The binder, an antibody Fv, covered a largely helical surface of an RNA polymerase sigma-70 domain-containing protein from Alphaproteobacteria. The surface combined charged side chains with a patch of valines and a tyrosine, and extended into the adjoining loops. All structures and binding outcomes reported here are computational predictions, and none comes from an assay.

Target sequence: MSLLEKAMEDLNDREKDIITERRLKDEPVTLEDLSKVYNVSRERIRQIEVRAFEKLQKAMVRAAKEEGMPLKA

Starting design, numbered sequentially along each chain: VH: EVQLVESGPALVKPTQTLTLTCSFSGFSVSTEGVAVSWIRQPPGKALEWLALIHINSDNDYITYSSSLKTRLTISKDTSKSQVVLTMTNMDPVDTATYYCARALLRGPNGKRGLDLWGRGTLVTVSS VL: QPVLTQPPSASGTPGQRVTISCSGSSSFISSSYISWYQQVPGTAPKLLIYGDSNRPSGVPDRFSGSKSATSASLAISGLQSEDEADYYCAALDIKGPIFFVFGGGTKLTVL

Folding the sequences together gives this model.
Amino acid sequence: MSLLEKAMEDLNDREKDIITERRLKDEPVTLEDLSKVYNVSRERIRQIEVRAFEKLQKAMVRAAKEEGMPLKA
Amino acid sequence: EVQLVESGPALVKPTQTLTLTCSFSGFSVSTEGVAVSWIRQPPGKALEWLALIHINSDNDYITYSSSLKTRLTISKDTSKSQVVLTMTNMDPVDTATYYCARALLRGPNGKRGLDLWGRGTLVTVSS
Amino acid sequence: QPVLTQPPSASGTPGQRVTISCSGSSSFISSSYISWYQQVPGTAPKLLIYGDSNRPSGVPDRFSGSKSATSASLAISGLQSEDEADYYCAALDIKGPIFFVFGGGTKLTVL
């Protein structure tokens, strides 16, 4: 399991979906697309995405330490 | 128990407007990513998607089949747990069983699709 | 509007593996979520596969779904007589206006 796959486990279901659709795909959906899916404002989707990305970054750091891997040279 | 039940007339004359009601129960109008959709099936033919409407909150997100858009109107009354479809200028080719279904646009655990269907109601368009 | 194409019929004998295809343009297939529905004659459709390859609770594991660049497939292994039904693929597209589109359906006969 990659570091990314391990770190994604820290996200809840909606956070995983938004990160996957917005950051991990070659052709990402727009904030407007996801606002229609979830029936919430674009701003709400943006806020969730930002927080989910921050959670993911922290989880990546933790997972790398657990694997004994340097995060940055 | 989650249910959807279609109601409306069994017989409509050509040129009349069809009004169908979908009464649903057992799922919350506050759930994100959930819509109600209408689908029809002429006797012996394929399923045809007609429209959907988001059921949560006061905001209405609505889409229609592009080929029938000018004839369709979908609305909801969340206090009654109902969705209503109207279709104008009915013609004998519109004879079909009309279904309403729960549409998961992004449900819990990533479930998507038309996961619960009503029994359907046959509408015959004839003079 | 995008089109999904299915063979109008398929057949197999009990115990066999049968596949049903669902074809469309590569851009549409790749950007859509594919689901499959079983319809026993005289009944409403039932969700069989969603999100390309996932089975809802209560669907036997002999039903499986897959997606490639230009098509999706439903596979039924260990074919049983009760599998005789119509099978529809559908696509959910969330890029832009949200919509569903159905394939034309496949009548599966169990010989």

At the start, the heavy chain met the target's R14, its acidic D13, D17 and E21, and the stretch from K36 to N39. The light chain reached from target E21 to V37. Each candidate was built from, and compared with, the best design so far.

Light-chain I98->P weakened the predicted interaction. In CDR-L3, the isoleucine had packed against target K36 and V37, whereas proline made no steady contact. Heavy-chain H54 and light-chain K95 also lost hydrogen bonds to the target backbone, suggesting that the disturbance spread beyond one side chain.

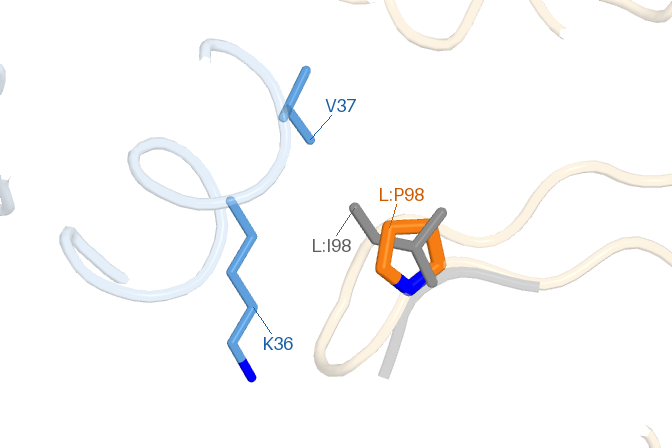
Light-chain I98->P beside target K36 and V37, with the old side chain gray, the new one orange and target residues blue. Throughout, dashed lines are the polar contacts of just the one model drawn; the text follows the consensus of the predictions, so the two can differ.

Carrying light-chain I94->L, the binder was predicted to bind worse. This CDR-L3 isoleucine had rested on target V29 and V37, but leucine reached only V37. The two side chains are equally large and similarly nonpolar, so the position of the branch probably mattered.

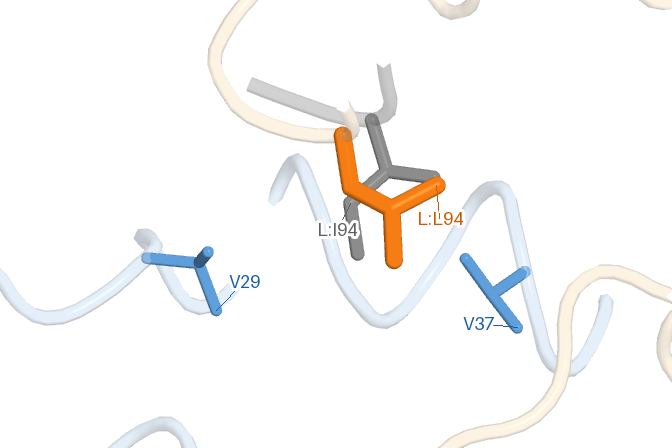
Light-chain I94->L with target V29 and V37.

Heavy-chain Y61->F counted as a loss for predicted binding. Both rings packed against target K36 from CDR-H2. The swap removed only a hydroxyl, and the contacts did not explain its cost.

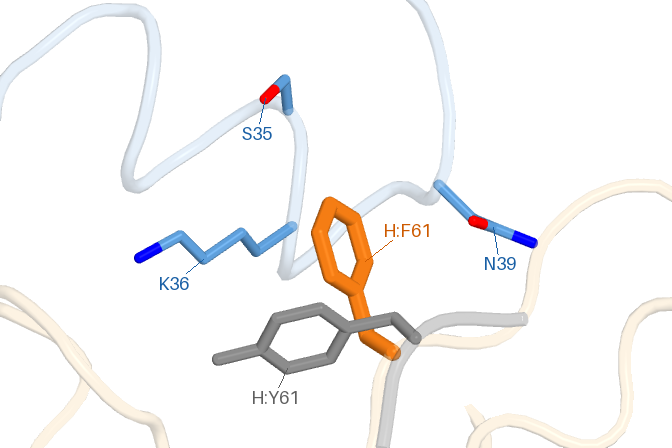
Heavy-chain Y61->F with target S35, K36 and N39.

With heavy-chain R106->H, computed affinity was neither raised nor lowered, and the swap was not kept. The CDR-H3 arginine had formed salt bridges with target D13 and D17, hydrogen-bonded to the D13 backbone, and packed on D17 and Y38. Histidine lay against V37 and Y38, while heavy-chain P108 gained contact with D13. The salt bridges therefore appeared replaceable.

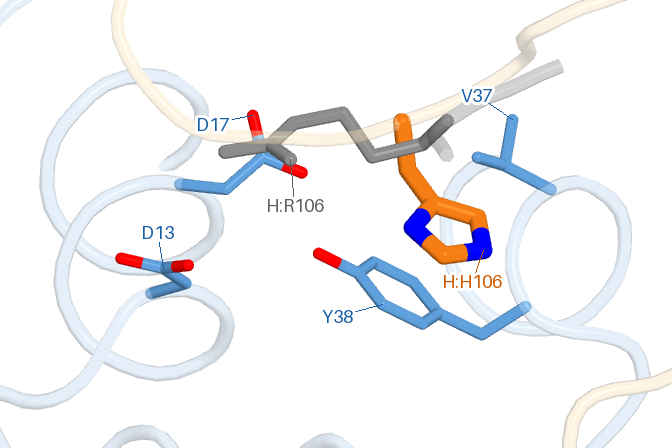
Heavy-chain R106->H with target D13, D17, V37 and Y38.

The heavy-chain R112->H variant was the weaker binder in the predictions. This CDR-H3 arginine had paired with target D17 and E21, and the variant could not be placed reliably. Histidine is shorter and mostly uncharged, so it probably could not serve the two carboxylates.

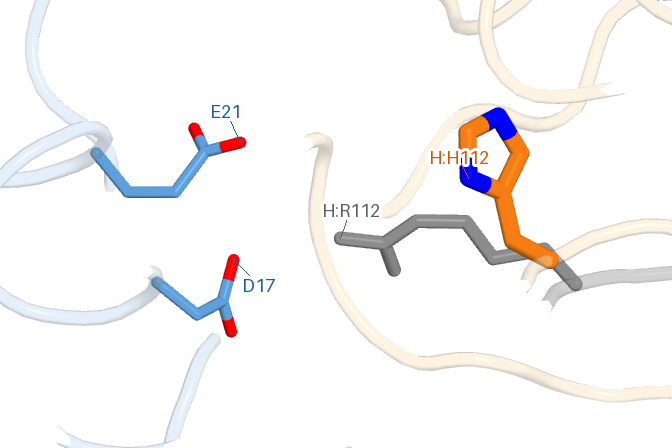
Heavy-chain R112->H with target D17 and E21.

The heavy-chain S57->L variant was expected to bind about equally well. Neither residue at this CDR-H2 position touched the target steadily, so the added nonpolar surface apparently found no partner. The starting design remained the best design so far.

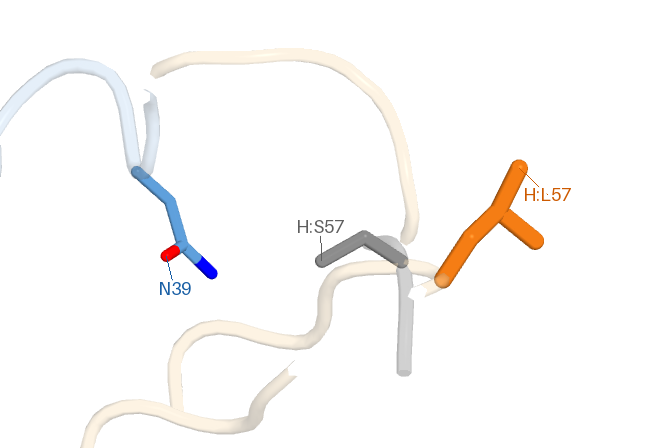
Heavy-chain S57->L with target N39.

Heavy-chain G110->S strengthened the predicted interaction and was carried forward. The CDR-H3 glycine had only grazed target D13, and serine made no steady contact, so direct contacts did not explain the gain. Serine may have restricted the loop's conformations. In the new model, heavy-chain R106 kept only its packing on target Y38.

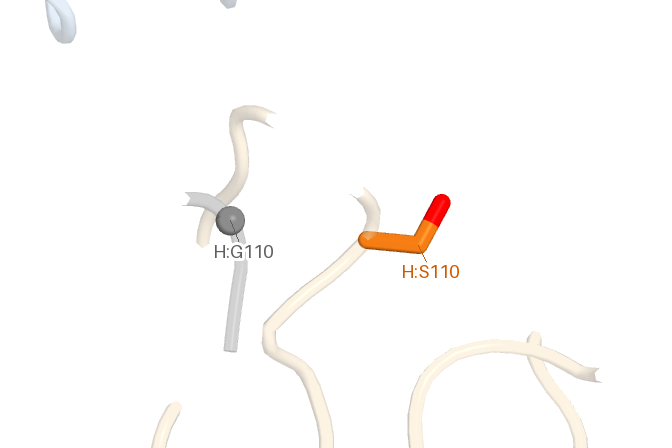
Heavy-chain G110->S, with the old binder laid onto the new pose and no target residue close enough to be drawn.

Carrying heavy-chain G107->L, the binder was predicted to bind far worse than the best design so far. The backbone of this CDR-H3 glycine had hydrogen-bonded to target D17, and the leucine variant yielded no trustworthy pose. A side chain here may have obstructed that close approach.

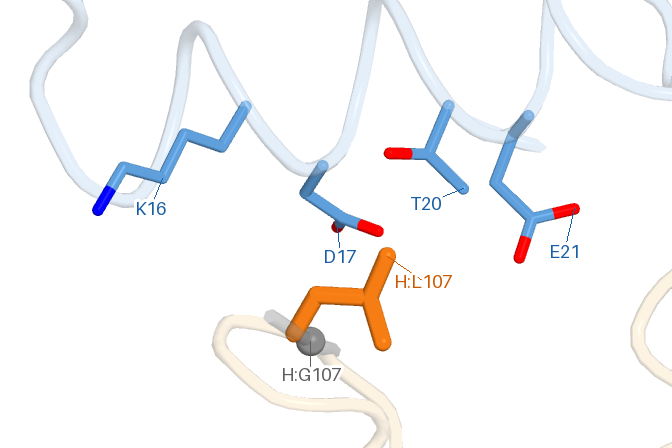
Heavy-chain G107->L with target K16, D17, T20 and E21.

Heavy-chain L105->Y was a large loss for predicted binding. The leucine had only brushed target V37, and the placement of the variant was uncertain. So slight a contact hardly accounted for the outcome, although the leucine may have supported the shape of CDR-H3.

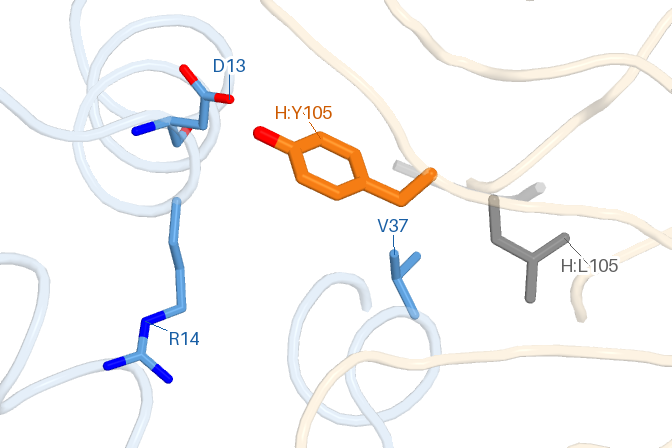
Heavy-chain L105->Y laid onto the earlier design's pose, with target D13, R14 and V37.

With heavy-chain G107->Y, computed affinity fell sharply. Tyrosine packed on target D17 in place of the glycine's backbone hydrogen bond. Heavy-chain H54 lost its hold on target V37 and N39, and new contacts from heavy-chain D58 and N59 to N39 and light-chain G96 to K36 did not compensate. As with leucine, the position seemed to lack room for a bulky side chain.

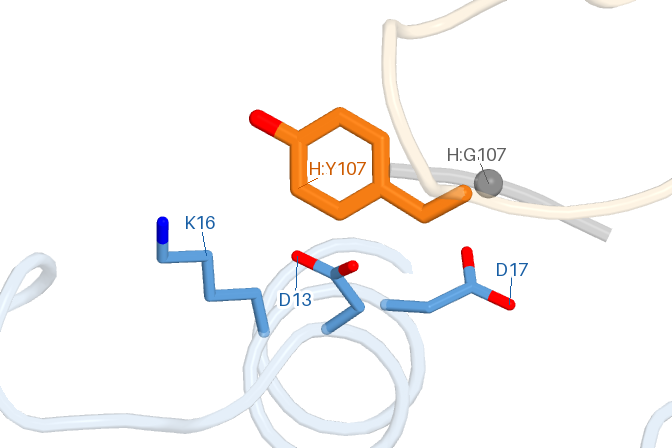
Heavy-chain G107->Y with target D13, K16 and D17.

The light-chain K95->Y variant was a much weaker binder in the predictions. Like the CDR-L3 lysine, tyrosine packed on target V29 and hydrogen-bonded to the E27 backbone. It added a hydrogen bond to K25 but gave up the salt bridge with E27, while heavy-chain H54 and N56 lost contacts with target N39. The missing charge and the disturbance of CDR-H2 may both have contributed.

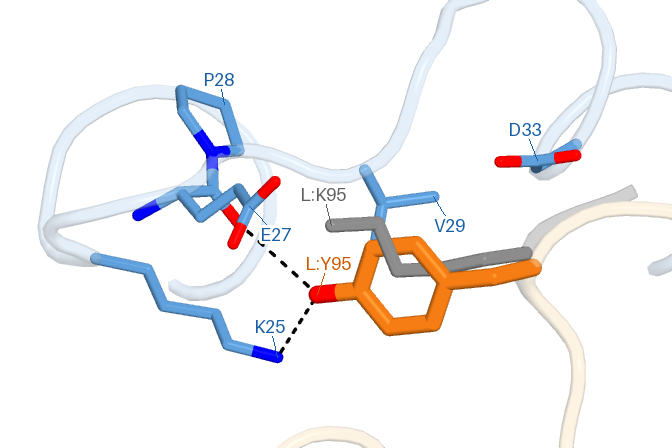
Light-chain K95->Y with target K25, E27, P28, V29 and D33.

The light-chain I98->V variant was expected to bind worse. Valine, one carbon smaller, did not sustain the packing on target K36 and V37. Heavy-chain H54 traded its hydrogen bonds for packing on V37, and heavy-chain D58 and N59 engaged N39 in its place. Together with proline, this suggested that the site needed the reach of isoleucine.

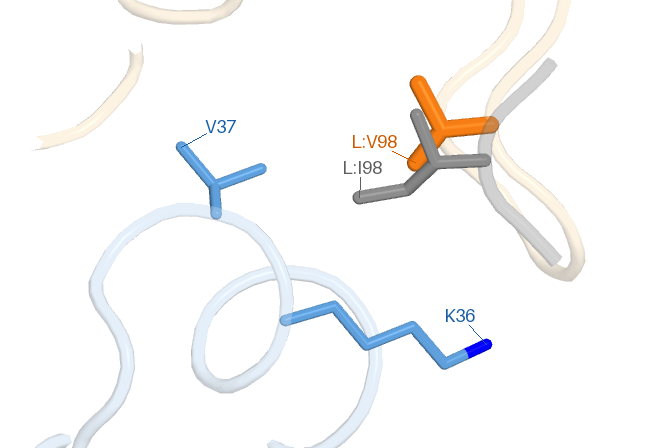
Light-chain I98->V with target K36 and V37.

Heavy-chain R106->Y weakened the predicted interaction. The arginine had packed on target Y38, and tyrosine added V37. However, heavy-chain H54 lost its contacts with V37 and N39, while heavy-chain N59 and light-chain G96 gained contacts with N39 and K36, respectively. A ring larger than histidine's may have shifted this part of the interface.

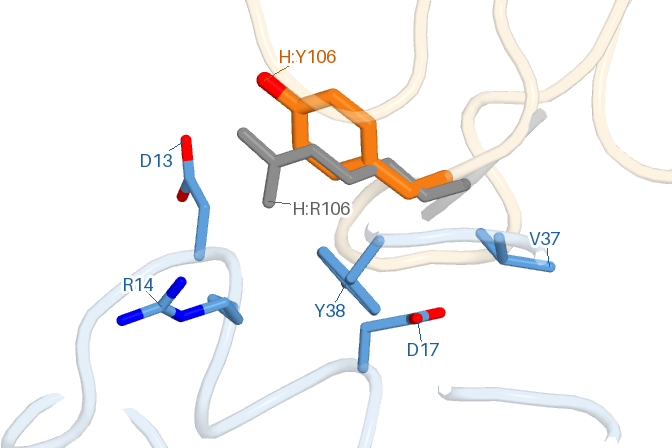
Heavy-chain R106->Y with target D13, R14, D17, V37 and Y38.

Carrying heavy-chain N56->T, the binder was predicted to bind worse. The CDR-H2 asparagine had hydrogen-bonded to the backbone of target N39, whereas threonine bonded to its side chain. Both packed against N39, and light-chain G96 gained a hydrogen bond to target K36. The backbone bond may have been the more useful, though the contacts did not settle this.

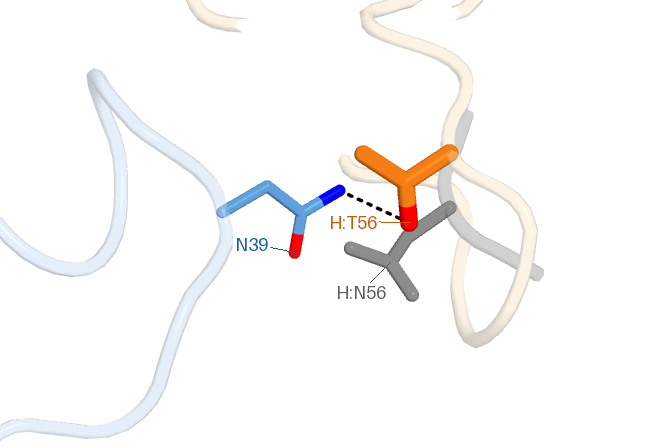
Heavy-chain N56->T with target N39.

Heavy-chain L105->A counted as a large loss for predicted binding. The leucine had been in only marginal contact with target V37, yet the alanine variant had no dependable pose. Because a smaller and a larger residue both fared badly, leucine probably filled a closely fitted space supporting CDR-H3.

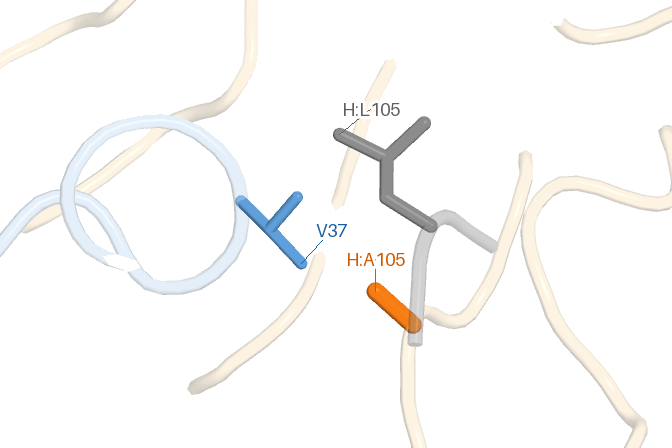
Heavy-chain L105->A laid onto the earlier design's pose, with target V37.

With heavy-chain R106->G, computed affinity rose, and the swap was kept. The arginine's packing on target Y38 gave way to glancing contacts with D17, V37 and Y38. Neighboring heavy-chain G107 gained a backbone hydrogen bond to Y38, although heavy-chain G33 lost one to V37. Removing the side chain may have let the loop settle closer than histidine or tyrosine allowed.

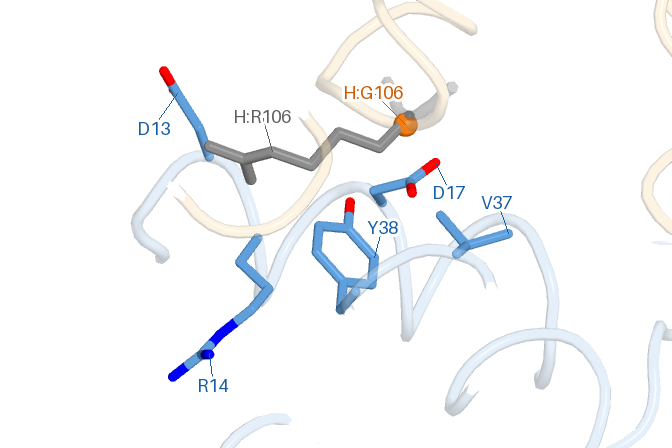
Heavy-chain R106->G with target D13, R14, D17, V37 and Y38.

The best design overall carried heavy-chain G110->S + R106->G. It was predicted to bind far better than the starting design, and its interface was modelled with moderate confidence.

Final design: VH: EVQLVESGPALVKPTQTLTLTCSFSGFSVSTEGVAVSWIRQPPGKALEWLALIHINSDNDYITYSSSLKTRLTISKDTSKSQVVLTMTNMDPVDTATYYCARALLGGPNSKRGLDLWGRGTLVTVSS VL: QPVLTQPPSASGTPGQRVTISCSGSSSFISSSYISWYQQVPGTAPKLLIYGDSNRPSGVPDRFSGSKSATSASLAISGLQSEDEADYYCAALDIKGPIFFVFGGGTKLTVL

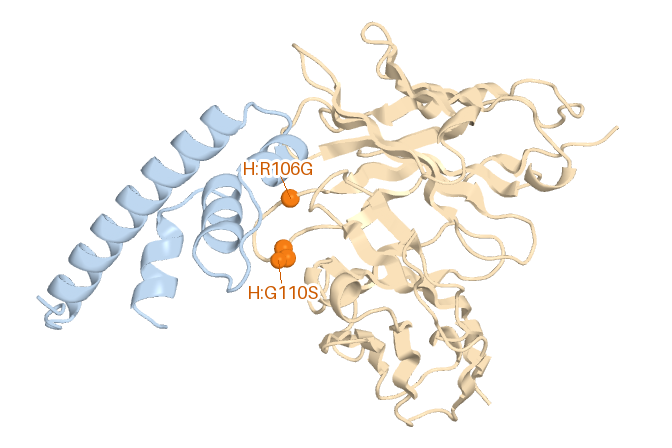
The final complex, with the target pale blue, the binder pale orange and the side chains that differ from the start as orange spheres.

On this target, the predictions favored a long, positive side chain at heavy-chain 112 against target D17 and E21. Beside it, they favored a CDR-H3 that bound through its backbone, with glycine at heavy-chain 106 and 107, leucine at 105 and serine at 110. Target V29, K36 and V37 were best served by isoleucines at light-chain 94 and 98, with lysine at light-chain 95 and tyrosine at heavy-chain 61. Asparagine was preferred at heavy-chain 56, facing target N39.

Other contacts were never tested by a swap, including heavy-chain E32 with target R14, heavy-chain H54 with the V37 to N39 stretch, and light-chain Y33 with E21 and K25. The predictions disfavored bulk at heavy-chain 107, resizing heavy-chain 105, tyrosine at heavy-chain 106 or light-chain 95, and even conservative replacements of the light-chain isoleucines. Several unfavorable swaps added contacts while loosening those of heavy-chain H54, so a new contact alone was a poor guide to predicted binding.